A methionine lies on a strand of the target, a CENP-V/GFA domain-containing protein, where it forms a hydrophobic patch with two phenylalanines. Facing it is a minibinder of 72 residues. Every statement about binding here rests on a computed assessment of a modelled structure, with nothing measured.

The target sequence: MFRLVQARRKIVIKGSCYCGAVRFELLNKPSMMGTCHCSRCRKAGASTIVFVKQADLRWVQGRENVTLFQPEAPYKYGRCFCMTCGTSLGEILSQEDSFPIAANALDEDIGLKVQFHEHVAEKPDWYEICDEAPQSEVHPEQA

The starting binder: QDPEKMTVLELLEEALKALKAGKEKLFFYYWDAANDKDEAEGGKLRRQVAFLPMVFLQAKYYGVVPDFDVNN

Here is the predicted structure of the unmutated complex.
Amino acid sequence: MFRLVQARRKIVIKGSCYCGAVRFELLNKPSMMGTCHCSRCRKAGASTIVFVKQADLRWVQGRENVTLFQPEAPYKYGRCFCMTCGTSLGEILSQEDSFPIAANALDEDIGLKVQFHEHVAEKPDWYEICDEAPQSEVHPEQA
Amino acid sequence: QDPEKMTVLELLEEALKALKAGKEKLFFYYWDAANDKDEAEGGKLRRQVAFLPMVFLQAKYYGVVPDFDVNN
């Protein structure tokens, strides 16, 4: 184990799917943790996201096991998941400089708390928000 | 500008400028710095820090650039 000898990056955060076929690492702390209560995020089981920089994502194994669901217009959020176990991974295959991934795919407590809630008007009554983070309702879709 | 020499509010203002200019990489550069500095200073501006991510997501995923009065 040589990570201590090469301490250029002191943060390695492990991520994986439930079955272990997909494994990745984040080389820096992600940012911008938020929870989206819209029905699409809820159906994916990945309402809570963090933003990751492309330069910080390192694939360990199983990138080929990731399936992308591309939405139909006008929606833009491409959703990835493990083809074997269905674990949501967010936009982990994005080619953008920064992109959201499912916070639940991280194996470690990263010390972040949910900083905001979006689409709270779509939140089901059986779910109760217990933090004090700012909440925003839904904005209409563009015609 | 050097983020270490800027206040949290100055960093948030620069992040907002970047957001309005469509410069996503610059937005994250200033917002991440503001978020880290606010946390290090005791989190006194947590709501102001959280405001910009919500605007950013509306712009990125819904094509809506809200006409906010940022002086609120």

That patch is target M32, F51 and F116, and the binder covers it with its second and third helices. Each trial makes substitutions in the incumbent, the best binder so far, and is compared with it.

What does R46Q/D69V do to the starting design?

Binder R46, in helix 3, grazes target Q115, while D69, in the C-terminal loop, has no lasting contact. Predicted affinity rises, and this design becomes the incumbent. Neither new residue holds onto the target. Elsewhere, binder L57 meets target M32 and binder Y61 meets target P100, while binder Y62 loses its hydrogen bond to target H119. The effect may be indirect.

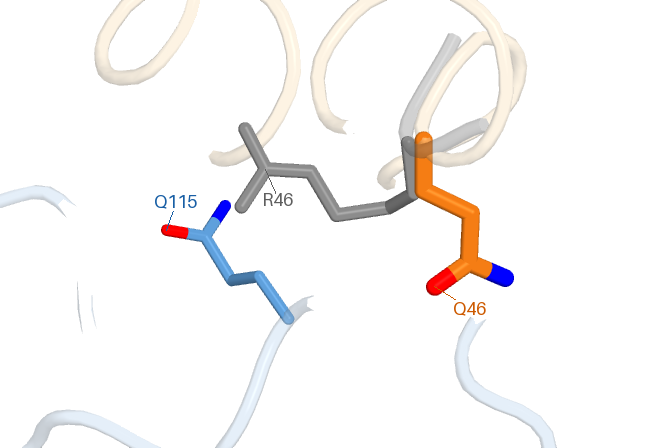
R46Q beside target Q115, with the old side chain gray, the new one orange and the target residue blue. Only one of the repeated predictions is pictured each time, with dashes for its possible hydrogen bonds; the discussion ignores those that don't recur across predictions.

How does Q48H/F68V fare?

Neither Q48 in binder helix 3 nor F68 in the loop steadily touches the target. Predicted affinity is about unchanged, so the incumbent stays. H48 remains out of contact and V68 only brushes target Q142, as might be expected of peripheral positions.

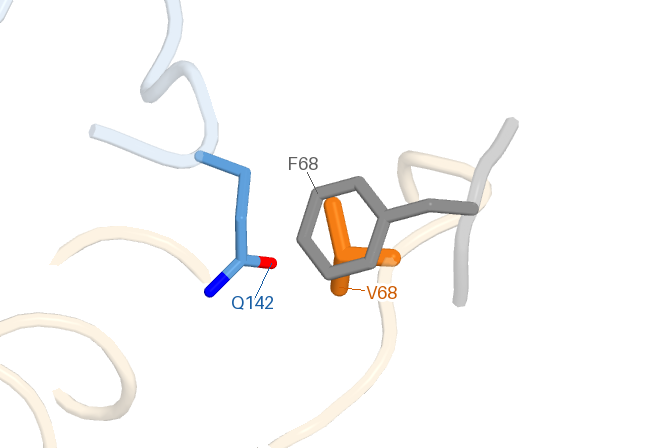
F68V near target Q142.

What comes of F51I/P53M/V65P/F68V?

In helix 3, the binder's own F51 rests on target P140, and P53 lies against target M32 and F116. Its loop residues V65 and F68 have no steady partners. The set is predicted to stabilize the complex and is carried forward. I51 now meets target P134, and M53 reaches target F51 as well as M32 and F116, although binder D32 loses its polar contacts in this model. Replacing a helical proline with a longer hydrophobic side chain plausibly fills the patch better, but all four substitutions share the credit.

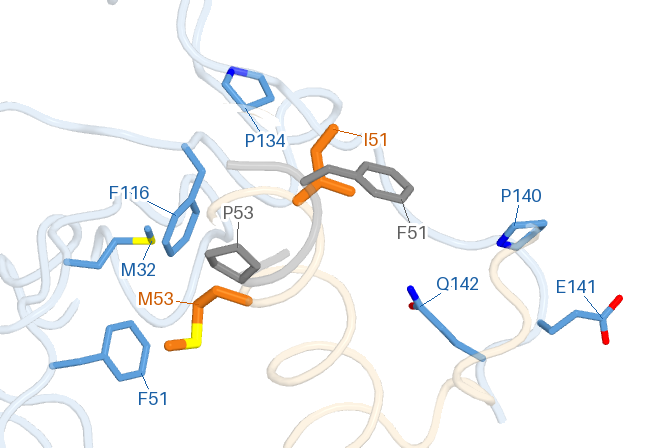
P53M and F51I with target residues including M32, F51, F116, P134 and P140.

What happens with three phenylalanines, W31F/M53F/Y61F?

Binder W31, in helix 2, touches target S31 and M32, and binder M53 covers the central patch. Y61, late in helix 3, lies against target K76, Y77 and E91, hydrogen bonding to the last. Predicted affinity increases, making this the incumbent. F31 keeps target M32, F53 spans the whole patch, and F61 settles against target F51, Y77 and P100. Binder E24 also gains hydrogen bonds to target S98. Flat, nonpolar rings probably suit these hydrophobic surfaces, though no single ring is tested alone.

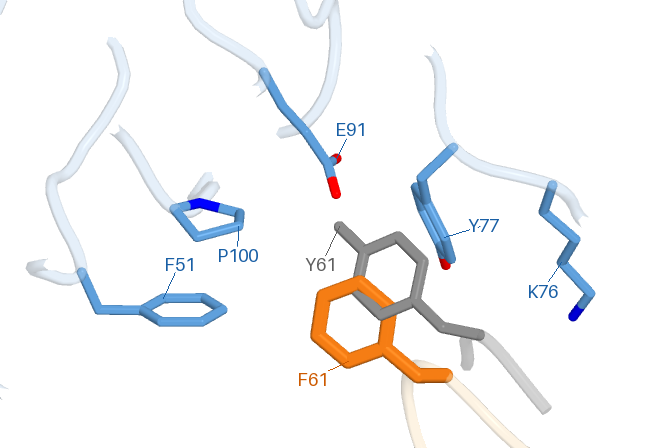
Y61F among target F51, K76, Y77, E91 and P100.

Where does Q58A/F61Y/D67F lead?

Binder Q58 skims target E118 and S136, binder F61 sits against target F51, Y77 and P100, and the binder's loop residue D67 is out of contact. Predicted affinity falls. A58 and F67 find no partners, and Y61 touches its surroundings only lightly. The added hydroxyl may keep the ring from seating closely.

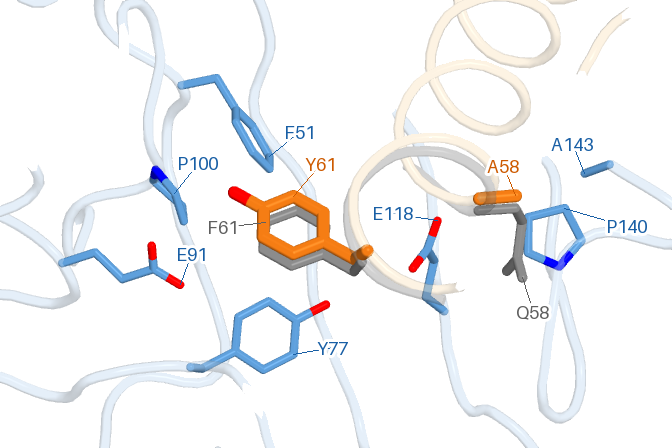
F61Y and Q58A with target residues including F51, Y77, E91, P100 and E118.

What about M54I/Q58F/F61I, all in helix 3?

Binder M54 lies across target F116, P134 and S136, a turn from the lightly engaged Q58 and two turns from the F61 ring. The result is a large decrease in predicted affinity. F58 picks up target V138, but I54 loses target P134 and I61 retains only target Y77. Isoleucine branches close to the backbone and probably lacks the reach of either residue it replaces.

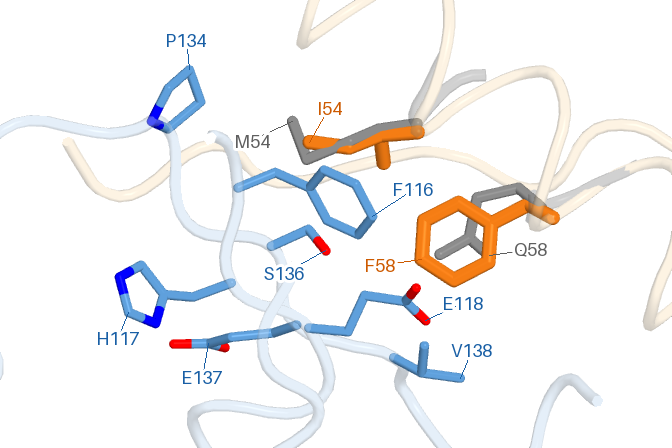
M54I and Q58F with target residues including F116, E118, P134, S136 and V138.

How does the complex respond to A59F/P66E?

Binder A59 in helix 3 and P66 in the loop make no sustained contact with the target. Predicted affinity holds about level, and the incumbent is retained. Neither replacement engages the target, which suggests that an extra ring adds little when it has nothing to rest against.

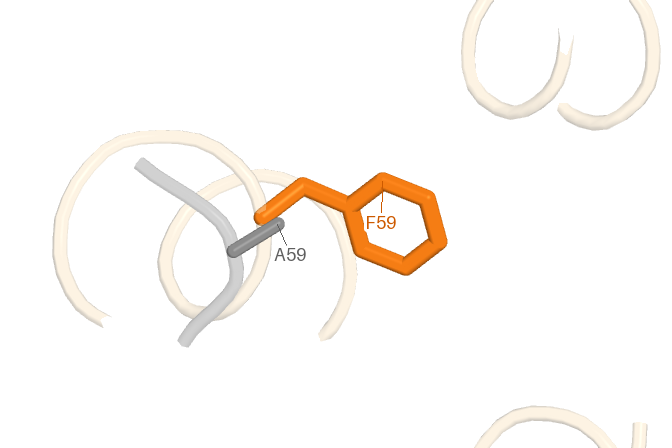
A59F, with no target residue close enough to draw.

What does F61Y/D67F do when Q58 is left alone?

Binder F61 again starts against target F51, Y77 and P100, with binder D67 unengaged. The pair is predicted to destabilize the complex. Y61 keeps only target Y77, F67 has no steady partner, and binder E24 loses its hydrogen bonds to target S98. Q58A is therefore not needed for a decline. Tyrosine is the likelier cause, although an indirect effect of D67F remains possible.

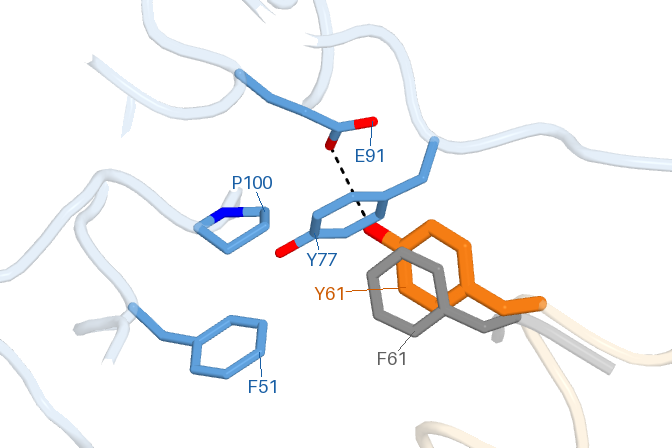
F61Y beside target F51, Y77, E91 and P100.

What follows from R47M/F53L/L57M?

Along binder helix 3, R47 hydrogen bonds to the backbone of target E132 and leans on P134, F53 covers the central patch, and L57 touches target F51, F116 and E118. Predicted affinity falls steeply. The binder can no longer be placed reliably, so its new contacts cannot be read. Disturbing three anchoring points together may be more than the interface tolerates.

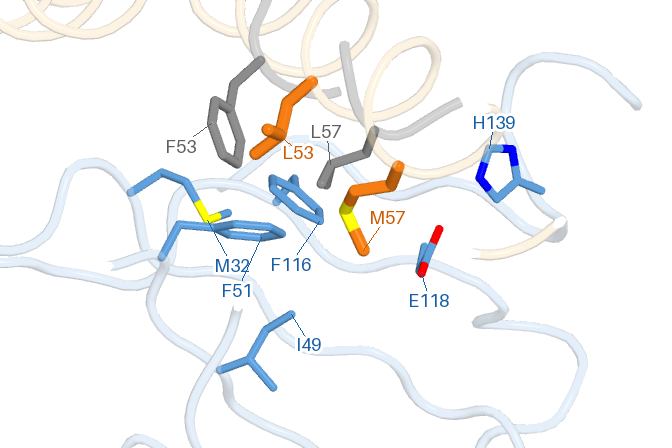
L57M and F53L with target M32, I49, F51, F116, E118 and H139.

And E39N/F53L?

Binder E39, in helix 2, forms a salt bridge with target K29, while binder F53 rests on target M32, F51 and F116. Here predicted affinity decreases sharply. N39 loses the bridge, and although L53 touches the same three residues, the binder shifts and its E24 lets go of target S98. Leucine may fill the patch less well than a ring, but the lost charge pair could matter too.

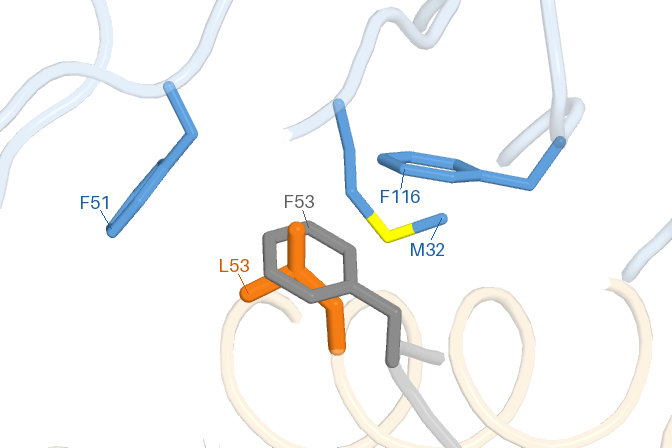
F53L against target M32, F51 and F116.

What is the effect of D32E/E41N/M54L/F61Y?

In the incumbent's helix 2, D32 hydrogen bonds to target S31 and pairs with target K53, while E41 is out of contact. Binder M54 touches target F116, P134 and S136, and binder F61 touches target F51, Y77 and P100. Together the substitutions are predicted to destabilize the complex. E32 keeps the hydrogen bond without the salt bridge, L54 loses target S136, and Y61 makes only glancing contacts. Several small mismatches seem to outweigh gains such as a salt bridge from binder K25 to target D97.

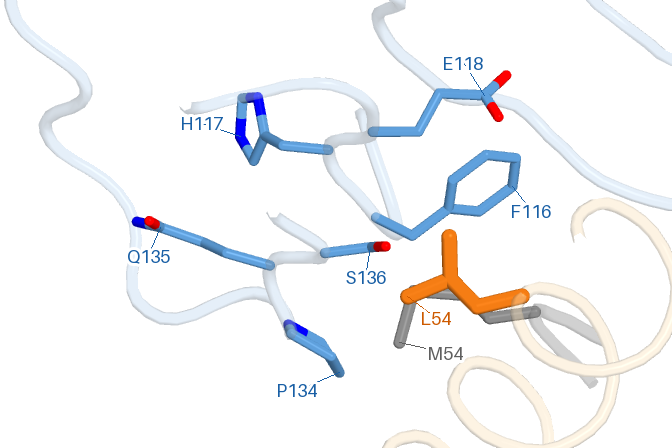
M54L with target residues including F116, P134 and S136.

How does R47H/A50I/F61W turn out?

Binder R47 and A50 both lean on target P134, the arginine also bonding to the target's E132 backbone, and binder F61 occupies its site by target Y77. Predicted affinity decreases. Yet I50 adds target M32, Q115 and F116, and W61 keeps the old ring's partners while hydrogen bonding to target Y77. H47 loses the backbone bond, and binder F56 leaves target F51. Those losses, or crowding by larger side chains, may cost more than the added contacts return.

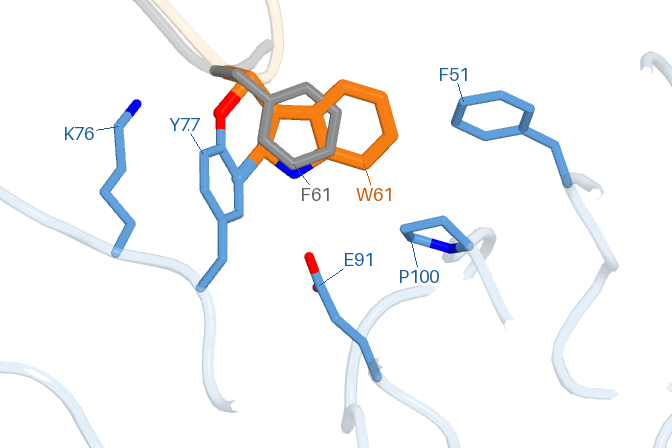
F61W among target F51, K76, Y77, E91 and P100.

What does Q46F/L57F/K60N change?

Binder Q46 has no steady partner, and L57 lies on target F51, F116 and E118. K60, also in helix 3, touches target F51, forms a salt bridge with target E96 and hydrogen bonds with target Y77 and S98. The trio is predicted to destabilize the complex greatly. The binder shifts, F57 trades target F116 for I49, and F46 and N60 merely graze target P134 and K76, respectively. Both the loss of the lysine's network and the added bulk at 57 are plausible causes.

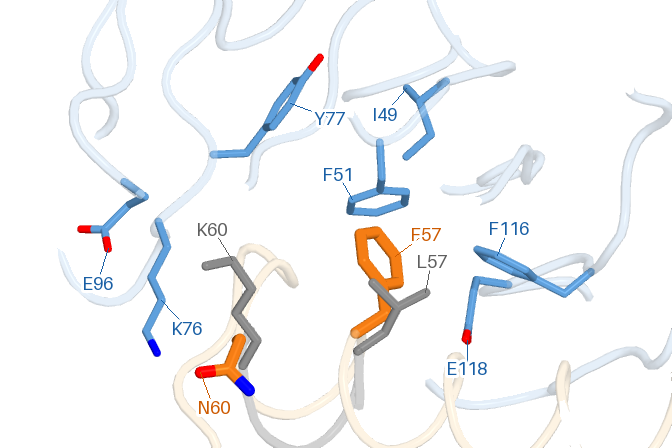
L57F and K60N with target residues including I49, F51, K76, E96 and F116.

What happens under D32F/R47I/A50L?

Binder D32 makes polar contacts with target S31 and K53, binder R47 bonds to the backbone of target E132, and both R47 and A50 touch target P134. A large fall in predicted affinity follows. The binder moves, with F32 on target M32, I47 on target P134 and L50 on target Q115 and P134. Nonpolar side chains cannot replace the hydrogen bonds and salt bridge, which probably help hold the helices in register.

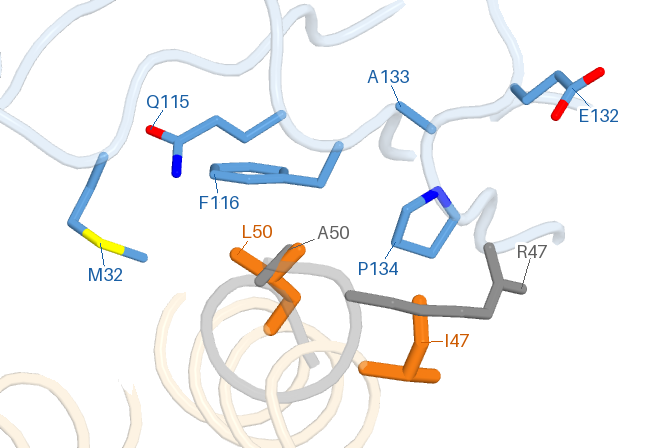
A50L and R47I with target M32, Q115, F116, E132, A133 and P134.

How does E24L/Q58E/F61V compare?

Binder E24, in helix 2, hydrogen bonds to target S98 despite the nearby negative charge of target E96. Binder Q58 brushes target E118 and S136, and binder F61 meets target F51, Y77 and P100. Predicted affinity falls with this set. L24 has no steady contact, V61 reaches only target Y77, and E58 bonds to target S136 but brings its charge close to target E118. One likely repulsion is thus exchanged for another, while packing is lost.

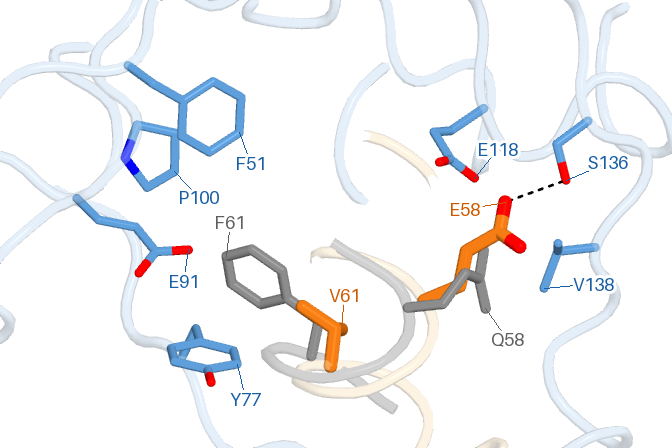
Q58E and F61V with target residues including F51, Y77, P100, E118 and S136.

What results from K25L/E39D/F56W/F61L?

From binder helix 2, K25 rests on target D97 and E39 pairs with target K29. From helix 3, F56 and F61 both touch target F51. The combination decreases predicted affinity. L25, D39 and W56 keep only faint contact with those partners, and L61 retains just target Y77. Aspartate may be too short for the salt bridge, and neither tryptophan nor leucine appears to reproduce the fit of the ring it replaces.

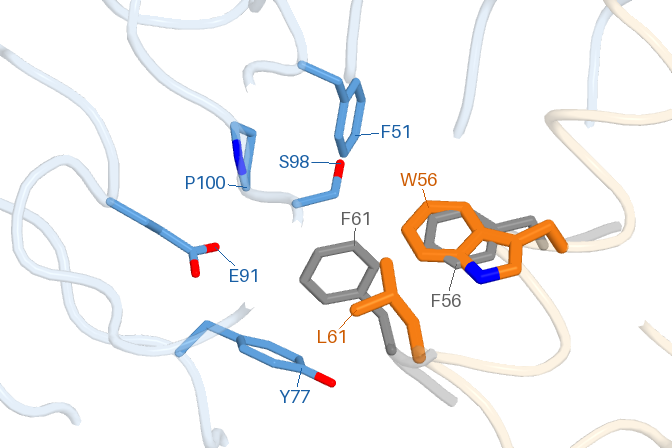
F61L and F56W with target F51, Y77, E91, S98 and P100.

Where does R47K/F53R leave the design?

Binder R47 engages target E132 and P134, and binder F53 sits on target M32, F51 and F116. Predicted affinity falls far below the incumbent's. No dependable arrangement of the complex emerges, so contacts offer no explanation. Burying a charge on a hydrophobic patch is generally costly, which makes F53R the stronger suspect without clearing R47K.

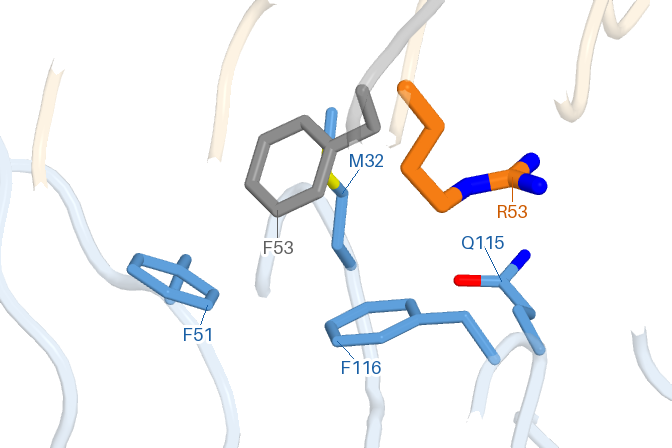
F53R with target M32, F51, Q115 and F116.

What does F28Y/A50K/Y62F bring?

Binder F28, in helix 2, lies among target S31, F51, K53 and S98. In helix 3, A50 touches target P134 and Y62 hydrogen bonds to target H119. These substitutions are predicted to destabilize the complex severely. Y28 gains a hydrogen bond to target S98 but leaves target F51, K50 extends over target M32, Q115 and P134, and F62 touches target H119 without the hydrogen bond. A charge beside the patch and the altered hydroxyls could each contribute.

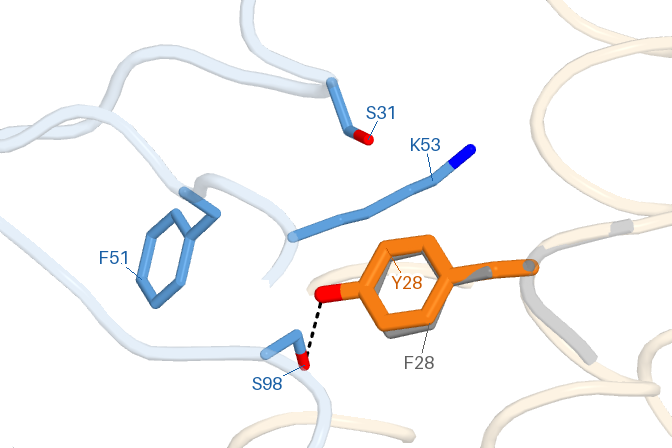
F28Y among target S31, F51, K53 and S98.

How does V55Q/P66E/V69I play out?

Binder V55 in helix 3, like P66 and V69 in the loop, has no lasting target contact. Predicted affinity rises, and the design becomes the incumbent. Q55 and E66 stay out of contact, and I69 only grazes target Q135 and S136. Farther along the tail, however, binder V70 meets target P134, and binder N71 hydrogen bonds to target E137 and, backbone to backbone, to target Q135. The substitutions may favor a tail conformation that extends the interface.

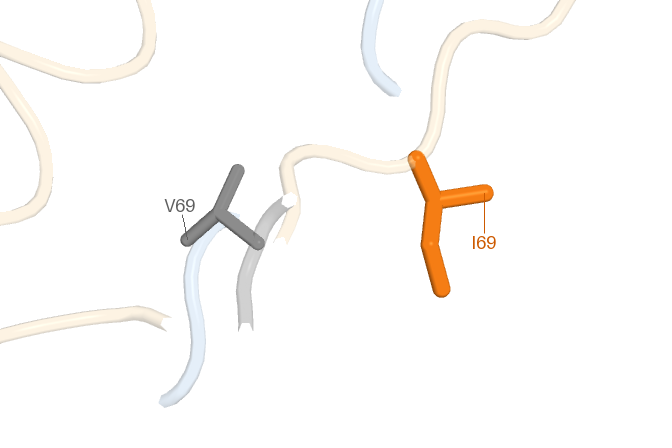
V69I, with the old binder laid onto the new pose and no target residue close enough to draw.

Which design is best overall?

It is this last incumbent, which carries W31F/R46Q/F51I/P53F/V55Q/Y61F/V65P/P66E/F68V/D69I relative to the start. Its predicted affinity is far higher than the starting binder's, and its interface is modelled with confidence.

Its sequence: QDPEKMTVLELLEEALKALKAGKEKLFFYYFDAANDKDEAEGGKLQRQVAILFMQFLQAKFYGVPEDVIVNN

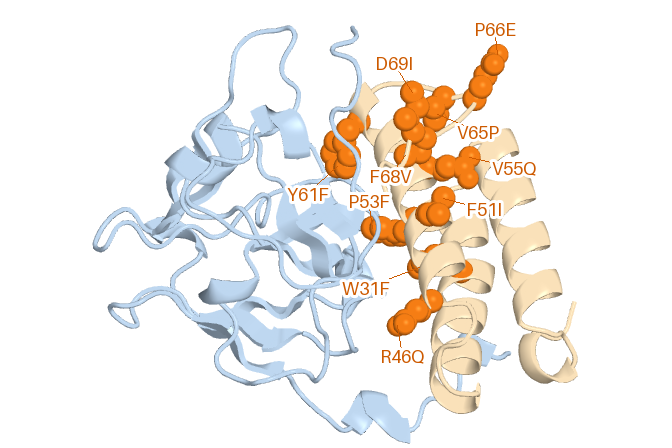
The whole final complex, with the target pale blue, the binder pale orange and the side chains that differ from the start as orange spheres.

What does this target want from a binder?

The predictions favor a closely fitted hydrophobic center. Phenylalanine at binder position 53 covers target M32, F51 and F116, and phenylalanine at 61 lies against target F51 and Y77. Binder F28, F31, M54, F56 and L57 complete that surface, with a small alanine at 50.

Around it, they favor polar side chains of suitable length and charge: binder E24 for target S98, D32 for target S31 and K53, E39 for target K29, K60 for target E96, and Y62 for target H119. They also favor keeping binder R47 beside target P134, with a tail that can lie along target A133 to E137.

The predictions disfavor leucine or arginine at binder position 53, tyrosine, tryptophan or aliphatic residues at 61, larger residues at 50, and the removal of polar contacts at the rim. Because every trial combines substitutions, these preferences are inferred from patterns across designs.